Student: The target is a stress-response A/B barrel domain-containing protein: MPTSTGPHLVHCVYFRLKDRTEANVTALVDACKQYLNVQAGILYFAAGRLAKDLNRAVNVQDWDVALTIVFVDSAHHDAYQDDPTHQRFIDENRETWDSVRVFDSLVDPA

The starting nanobody, numbered sequentially, is: QWQLVESGGGLVQAGGSLRLSCTASGFTVSDNEMGWYRQTAGNEREWVAFIRKDGTTRYADSVKGRFTISRDNAKNTVYLQMNSLKPEDTAVYYCAAFDTYVRGGTLIFDTYWGQGTPVTVSS

Computed backbone of the complex, before any changes:
């Protein structure tokens, strides 16, 4: 019997753009929403920008766009990674990226 | 030093064809993802076509069925065959190479561009 209790896979991606204007940030956030929130097994999807006012020394601020996806399990994450829509997102947007950091975690819901 | 040199642009009548070439030096085209972009005055560069390391290809919707990206590994060259050209295909066409690597746990995306080759499609 399938269970929703976990562990789930949380996929967090932080993009830094080559040209860090508000227009370019908005365009990438929109592209994330358009192309990436289409897979079965996504429990949570969000794309947005750096919260610049949270600027303590421990706040990492050298990025522009954050993508957070919670997958029900690793198999659905793997299907997302292999989906042609995911590759189309990369193909159309990668020239705008300076760097990307990816943090994947296995989480147990509370 | 990674370098890309485009050639093959020019003036062509609508309905005609052109083949663009992009010769690489300093790296091997089959070891990298390669692409074609185009740009009209006052606008941002627009992605046109992409060829991956494994040879799979993808195209922008505006060019599907008319343009074909390919490569010749022996000549270290990538091509864009442009058929059924329309006036709206008029642009400067750029070859791009993508060098993606990890440094300090961060995935770095470096893009190398050619000088561009202008294409004009007259009606």
């Amino acid at each position: 019997m399938p269970t929703s209790t976990g562990p789930h896979l949380v996929h967090c991606v932080y993009f830094r753009l080559k040209d860090r204007t508000e227009a370019n940030v908005t365009a990438l956030v929109d592209a994330c929403k358009q192309y990436l929130n289409v897979q079965a097994g996504i429990l949570y999807f969000a794309a947005g920008r750096l919260a610049k006012d949270l600027n303590r020394a421990v706040n990492v601020q050298d990025w522009d766009v954050a993508l957070t996806i919670v997958f029900v399990d690793s198999a659905h994450h793997d299907a997302y990674q292999d989906d042609p829509t995911h590759q189309r997102f990369i193909d159309e947007n990668r020239e705008t990226w300076d760097s990307v950091r990816v943090f994947d975690s296995l989480v147990d819901p509370a | 030093q990674w370098q890309l040199v485009e050639s093959g642009g020019g003036l062509v009548q609508a309905g005609g064809s052109l083949r663009l070439s992009c010769t690489a030096s300093g790296f091997t085209v089959s070891d990298n993802e390669m692409g074609w972009y185009r740009q009209t005055a006052g606008n941002e560069r627009e992605w046109v076509a992409f060829i991956r390391k494994d040879g799979t290809t993808r195209y922008a919707d505006s060019v599907k069925g008319r343009f074909t990206i390919s490569r010749d590994n022996a000549k270290n060259t990538v091509y864009l065959q442009m058929n059924s050209l329309k006036p709206e295909d008029t642009a400067v066409y750029y070859c791009a190479a993508f060098d993606t690597y990890v440094r300090g746990g961060t995935l770095i995306f470096d893009t190398y561009w050619g000088q561009g080759t202008p294409v004009t499609v007259s009606s």

Tutor: All structures and outcomes here are computed predictions, and none has been confirmed by experiment.

Student: What does Phe50Leu/Leu107Ile do in the first round?

Tutor: It is predicted to strengthen binding and becomes the current lead. The starting nanobody has no reliable placement on the target. Now Leu50 in CDR2 rests against target Asp91, while Ile107 in CDR3 touches target Val100 and hydrogen-bonds with it, backbone to backbone. Isoleucine's preference for extended backbones may suit this strand, but either change could be responsible.

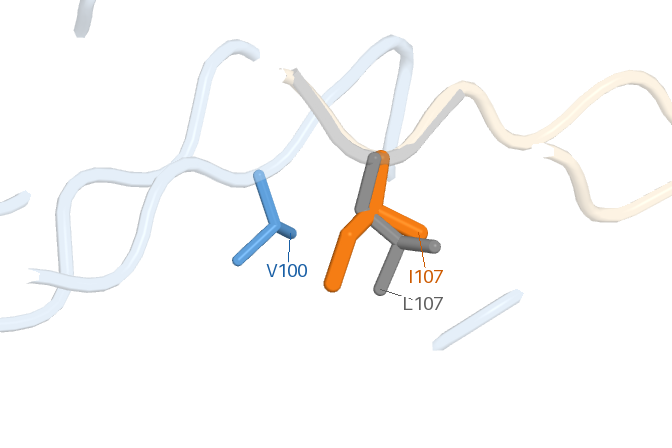
Leu107Ile beside target Val100, with the old side chain gray, the new one orange and the target blue. Each close-up shows one of several predicted models, with close polar atoms joined by dashes; the text counts only contacts that most of the models share.

Student: What about Phe109Val/Thr111Leu?

Tutor: That is predicted to be very damaging, so the lead stands. In its CDR3, Phe109 lies against target Trp97, Ser99 and Val100 and pairs backbones with target Asp98. Both Thr111 and the Phe109 backbone hydrogen-bond to target Lys18. The variant cannot be placed confidently, perhaps because valine covers less surface or leucine lacks threonine's hydroxyl.

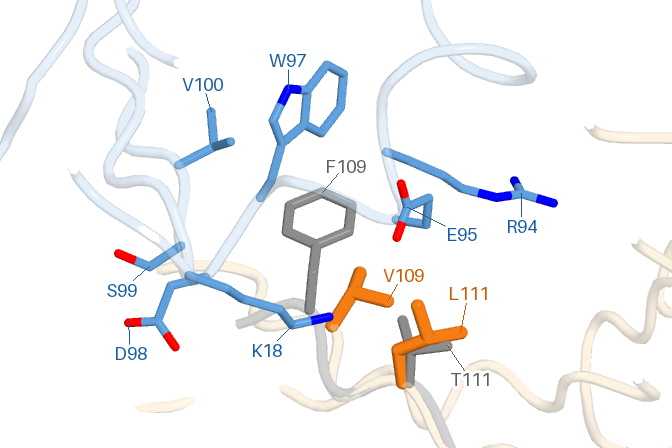
Phe109Val/Thr111Leu overlaid on the earlier pose, near target Lys18, Trp97, Asp98 and Val100.

Student: And Phe98Asp/Thr106Ile?

Tutor: The pair is predicted to be harmful and is dropped. In the lead's CDR3, Phe98 leans on target Arg94 and Glu95, and Thr106 on target Arg101. The variant's placement is uncertain. Aspartate would remove a broad ring and bring negative charge near target Glu95, a plausible cost.

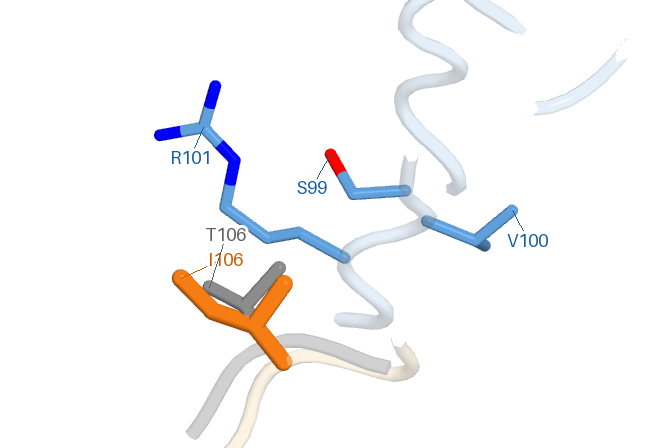
Thr106Ile with target Ser99, Val100 and Arg101.

Student: How does Arg58Ser fare?

Tutor: It is predicted to be advantageous and is kept. Binder Arg58, in CDR2, forms a salt bridge with target Asp91 but also presses against target Arg88. Serine hydrogen-bonds to Asp91, probably sparing the interface two adjacent positive charges. The gain comes despite binder Phe109 losing its backbone bond to target Lys18.

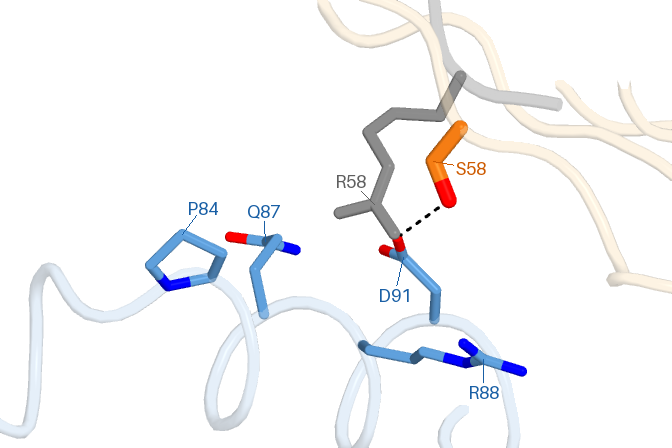
Arg58Ser with target Gln87, Arg88 and Asp91.

Student: What comes of Gly105Leu/Asp110Gly?

Tutor: Binding is predicted to weaken, so neither CDR3 change stays. Binder position 105 only grazes target Arg101 before and after, and position 110 has no lasting contact in either form. The contacts don't explain the loss, though moving a glycine could alter the loop's flexibility.

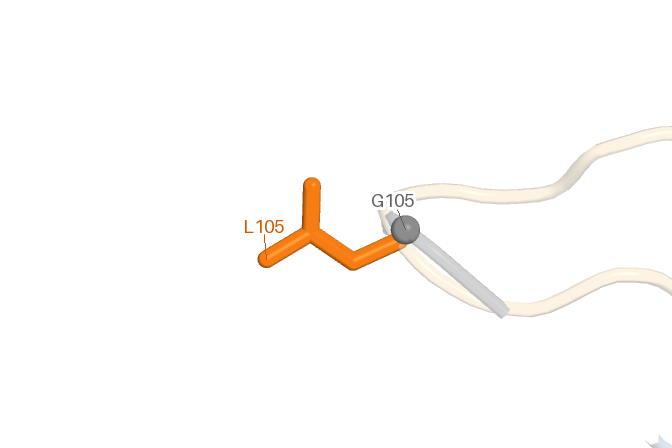
Gly105Leu, with no target residue near enough to draw.

Student: What happens with Phe98Leu/Thr106Ile?

Tutor: This is predicted to be helpful, and both changes join the lead. The partners stay the same: Leu98 meets target Arg94, and Ile106 meets target Arg101. Aliphatic side chains may fit well along the hydrocarbon stems of these arginines. Ile106 also appears in round three, which makes binder Asp98 the likelier problem there.

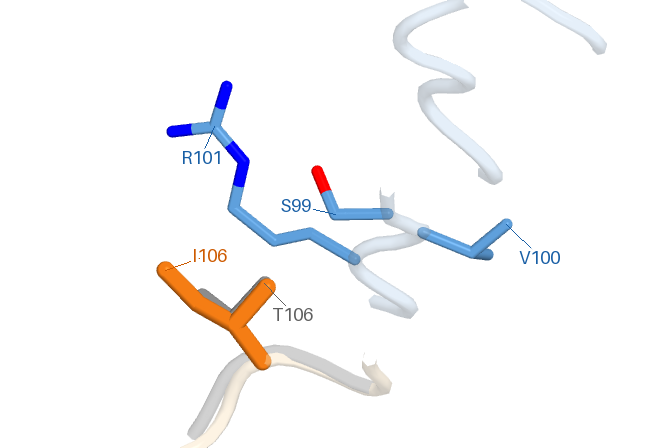
Thr106Ile beside target Ser99, Val100 and Arg101.

Student: And Phe109Arg by itself?

Tutor: It is predicted to weaken binding greatly and is discarded. The lead's ring covers target Trp97, Ser99 and Val100, whereas the variant finds no dependable position. A flexible, charged side chain is probably a poor match for that largely nonpolar patch.

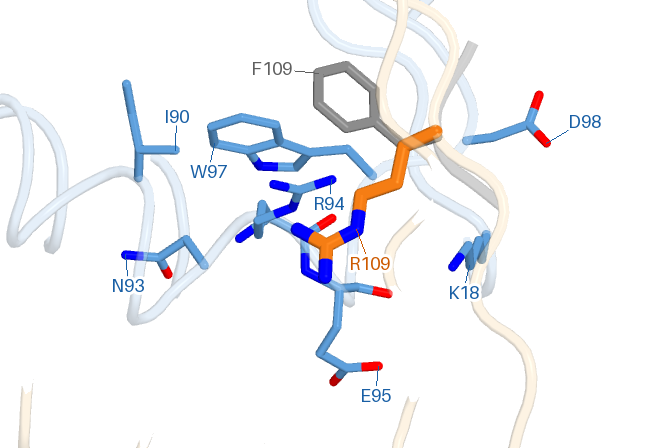
Phe109Arg overlaid on the earlier pose, near target Arg94, Trp97 and Asp98.

Student: What does Arg52Tyr/Thr56Ser/Asp110Lys give?

Tutor: The trio is predicted to be very harmful, leaving the lead unchanged. Binder Arg52, in CDR2, touches target Gln87 and forms a salt bridge with target Asp91. Binder Thr56 has no steady partner, and Asp110 only brushes target Lys18. The variant lacks a reliable placement, and the missing salt bridge is one suspect.

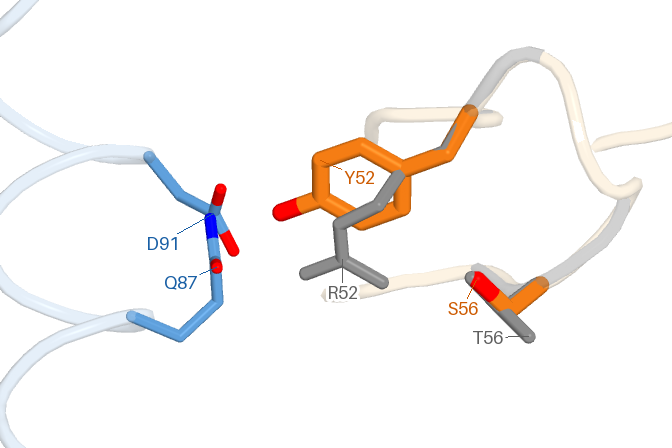
Arg52Tyr/Thr56Ser overlaid on the earlier pose, with target Gln87 and Asp91.

Student: And just Arg52Tyr/Thr56Ser?

Tutor: That too is predicted to be severely damaging and is set aside. No convincing complex emerges even with binder Asp110 retained, so the loss does not require the lysine.

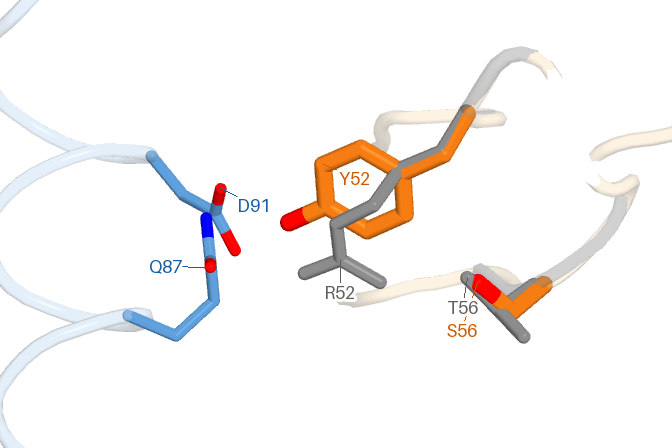
Arg52Tyr/Thr56Ser superimposed on the earlier pose, beside target Gln87 and Asp91.

Student: How about Arg52Tyr/Val102Leu?

Tutor: Predicted binding is much weaker, and the lead holds. Val102 in the binder's CDR3 makes no consistent target contact, and the variant's position is again uncertain. Suspicion falls on the shared change, Arg52Tyr.

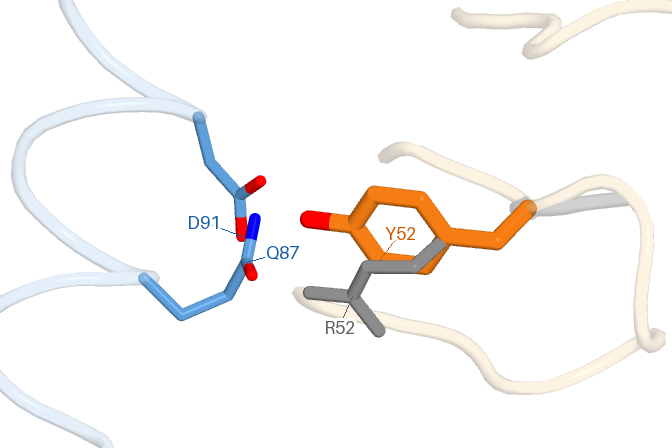
Arg52Tyr overlaid on the earlier pose, near target Gln87 and Asp91.

Student: What does Arg52Tyr do alone?

Tutor: It is predicted to be highly damaging and is not kept. In this lead, that single change is enough to lose a confident placement. Neutral tyrosine cannot form arginine's salt bridge with target Asp91, which may matter with the rest of the binder as it stands.

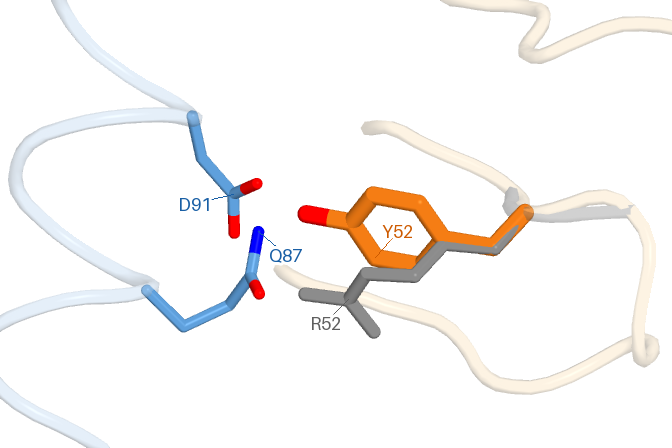
Arg52Tyr superimposed on the earlier pose, with target Gln87 and Asp91.

Student: What about Asp99Glu/Thr111Tyr?

Tutor: The pair is predicted to weaken binding and is dropped. Binder position 99, in CDR3, has no stable contact either way. Tyr111 trades threonine's hydrogen bond to target Lys18 for one to target Arg94, and rests against that arginine and neighbouring Glu95. Meanwhile, binder Thr100 loses its own bond to target Arg94, and binder Ile107 its packing against target Val100. The bulky ring may cost more than it adds.

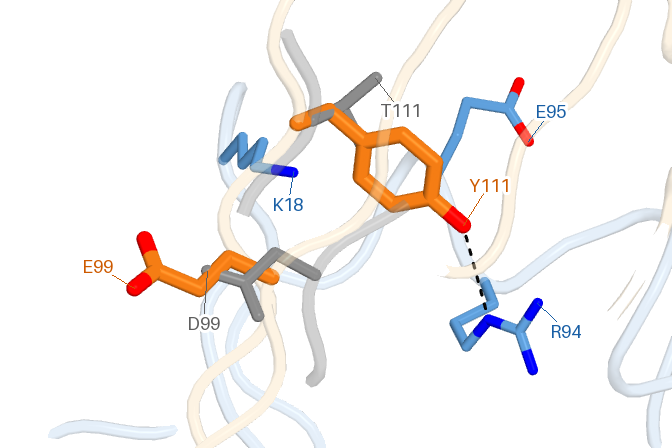
Asp99Glu/Thr111Tyr with target Lys18, Arg94 and Glu95.

Student: How does Glu33Trp/Arg52Thr/Ser58Asn turn out?

Tutor: It is predicted to be very harmful, so the lead stays. Glu33 in the binder's CDR1 forms a salt bridge with target Arg94, while Arg52 and Ser58 both engage target Asp91. The variant has no trustworthy placement, possibly because two salt bridges go at once, though no single change can be blamed.

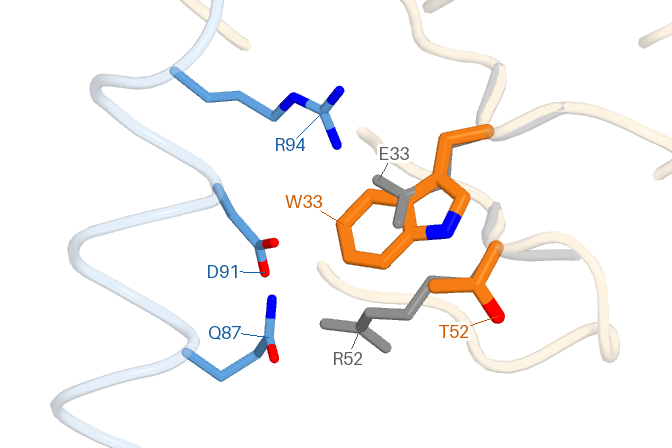
Glu33Trp/Arg52Thr overlaid on the earlier pose, with target Gln87, Asp91 and Arg94.

Student: And Ser58Ala/Phe109Ala?

Tutor: Binding is predicted to weaken sharply, and both changes are rejected. The alanines remove a hydroxyl facing target Asp91 and the ring covering target Trp97, Ser99 and Val100. Either loss could explain why the binder no longer settles into a clear position.

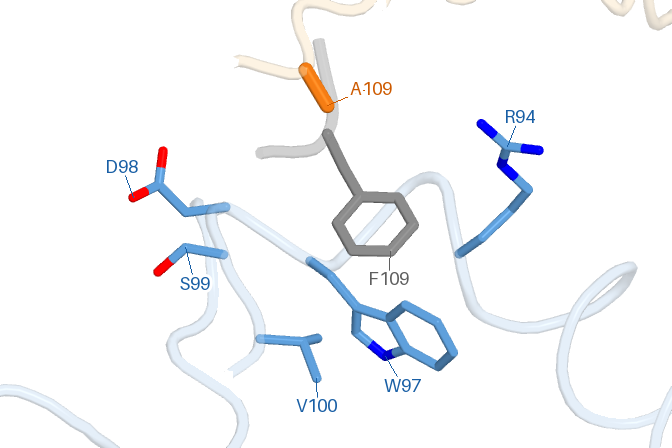
Phe109Ala overlaid on the earlier pose, near target Trp97, Asp98, Ser99 and Val100.

Student: What follows from Leu50Phe/Leu98Arg/Asp99Glu?

Tutor: This set is predicted to be very damaging and is left behind. The lead's Leu50 and Leu98 sit against target Asp91 and Arg94 respectively, while its Asp99 has no regular partner. The variant cannot be placed reliably. Arg98 might repel target Arg94, or the restored Phe50 might crowd the interface.

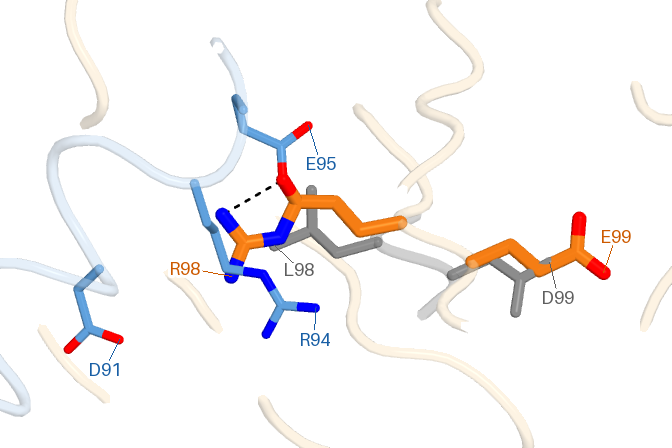
Leu98Arg/Asp99Glu with target Asp91, Arg94 and Glu95.

Student: What about Arg52Tyr/Gly105Asn/Asp110Lys?

Tutor: The combination is predicted to be advantageous and becomes the current lead. Tyr52 replaces arginine's packing and salt bridge with hydrogen bonds to target Gln87 and Asp91. Asn105 loses glycine's faint touch on target Arg101, and Lys110, like the aspartate, only skims target Lys18.

So the salt bridge is dispensable in this setting. Round eight also contains Tyr52 and Lys110, but has Ser56 and Gly105 where this binder has Thr56 and Asn105. An indirect effect on loop shape is possible, but the contacts don't explain the reversal.

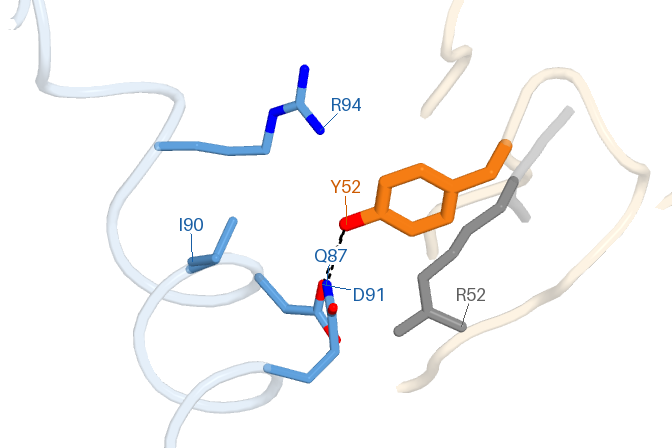
Arg52Tyr with target Gln87, Ile90, Asp91 and Arg94.

Student: Which design is best overall?

Tutor: This one, carrying Phe50Leu/Arg52Tyr/Arg58Ser/Phe98Leu/Gly105Asn/Thr106Ile/Leu107Ile/Asp110Lys. It is predicted to bind far better than the start, with moderate confidence in the modelled interface. Its sequence is: QWQLVESGGGLVQAGGSLRLSCTASGFTVSDNEMGWYRQTAGNEREWVALIYKDGTTSYADSVKGRFTISRDNAKNTVYLQMNSLKPEDTAVYYCAALDTYVRGNIIIFKTYWGQGTPVTVSS

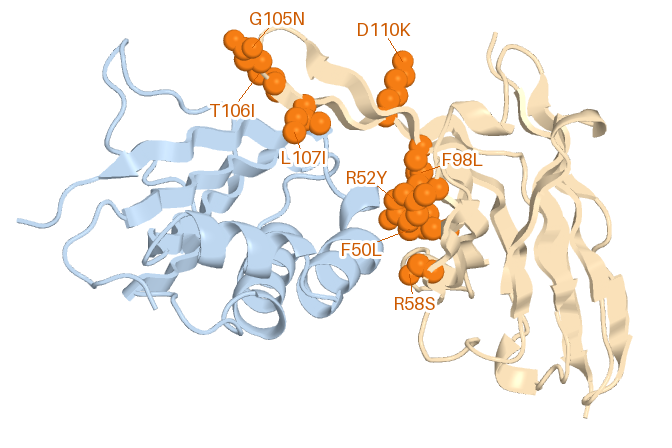
The final complex, with the target pale blue, the binder pale orange and side chains that differ from the start as orange spheres.

Student: What does this target want from a binder?

Tutor: Along the target's strand, the predictions favor a CDR3 that combines backbone pairing with nonpolar packing. Binder Ile107 and Phe109 bond to the backbones of target Val100 and Asp98, and Ile106 lies against target Arg101. Keeping the ring at 109 is favored, since every variant without it fares far worse, although only arginine is tried alone.

On the target's helical stretch, they favor a small hydrogen-bonding residue at binder position 58 and leucines at 50 and 98. Position 52 suits a polar partner for target Asp91: arginine, or tyrosine only in the final combination. Binder Glu33 and Thr100 hold target Arg94, and Thr111 reaches target Lys18 in a loop.

The binder's framework also takes part, though no round varies it. Tyr37 and Trp113 meet target Glu95, and Trp47 covers target Arg88, Asp91 and Glu92. Binder Asp61 forms a salt bridge with target Arg88, while binder Lys64 brings a like charge near it.

The predictions argue against arginine at binder positions 58 and 109 and, less directly, against charge at 98 or a bulky residue at 111. They also favor judging changes in combination, because one that is harmful alone can belong to the best design.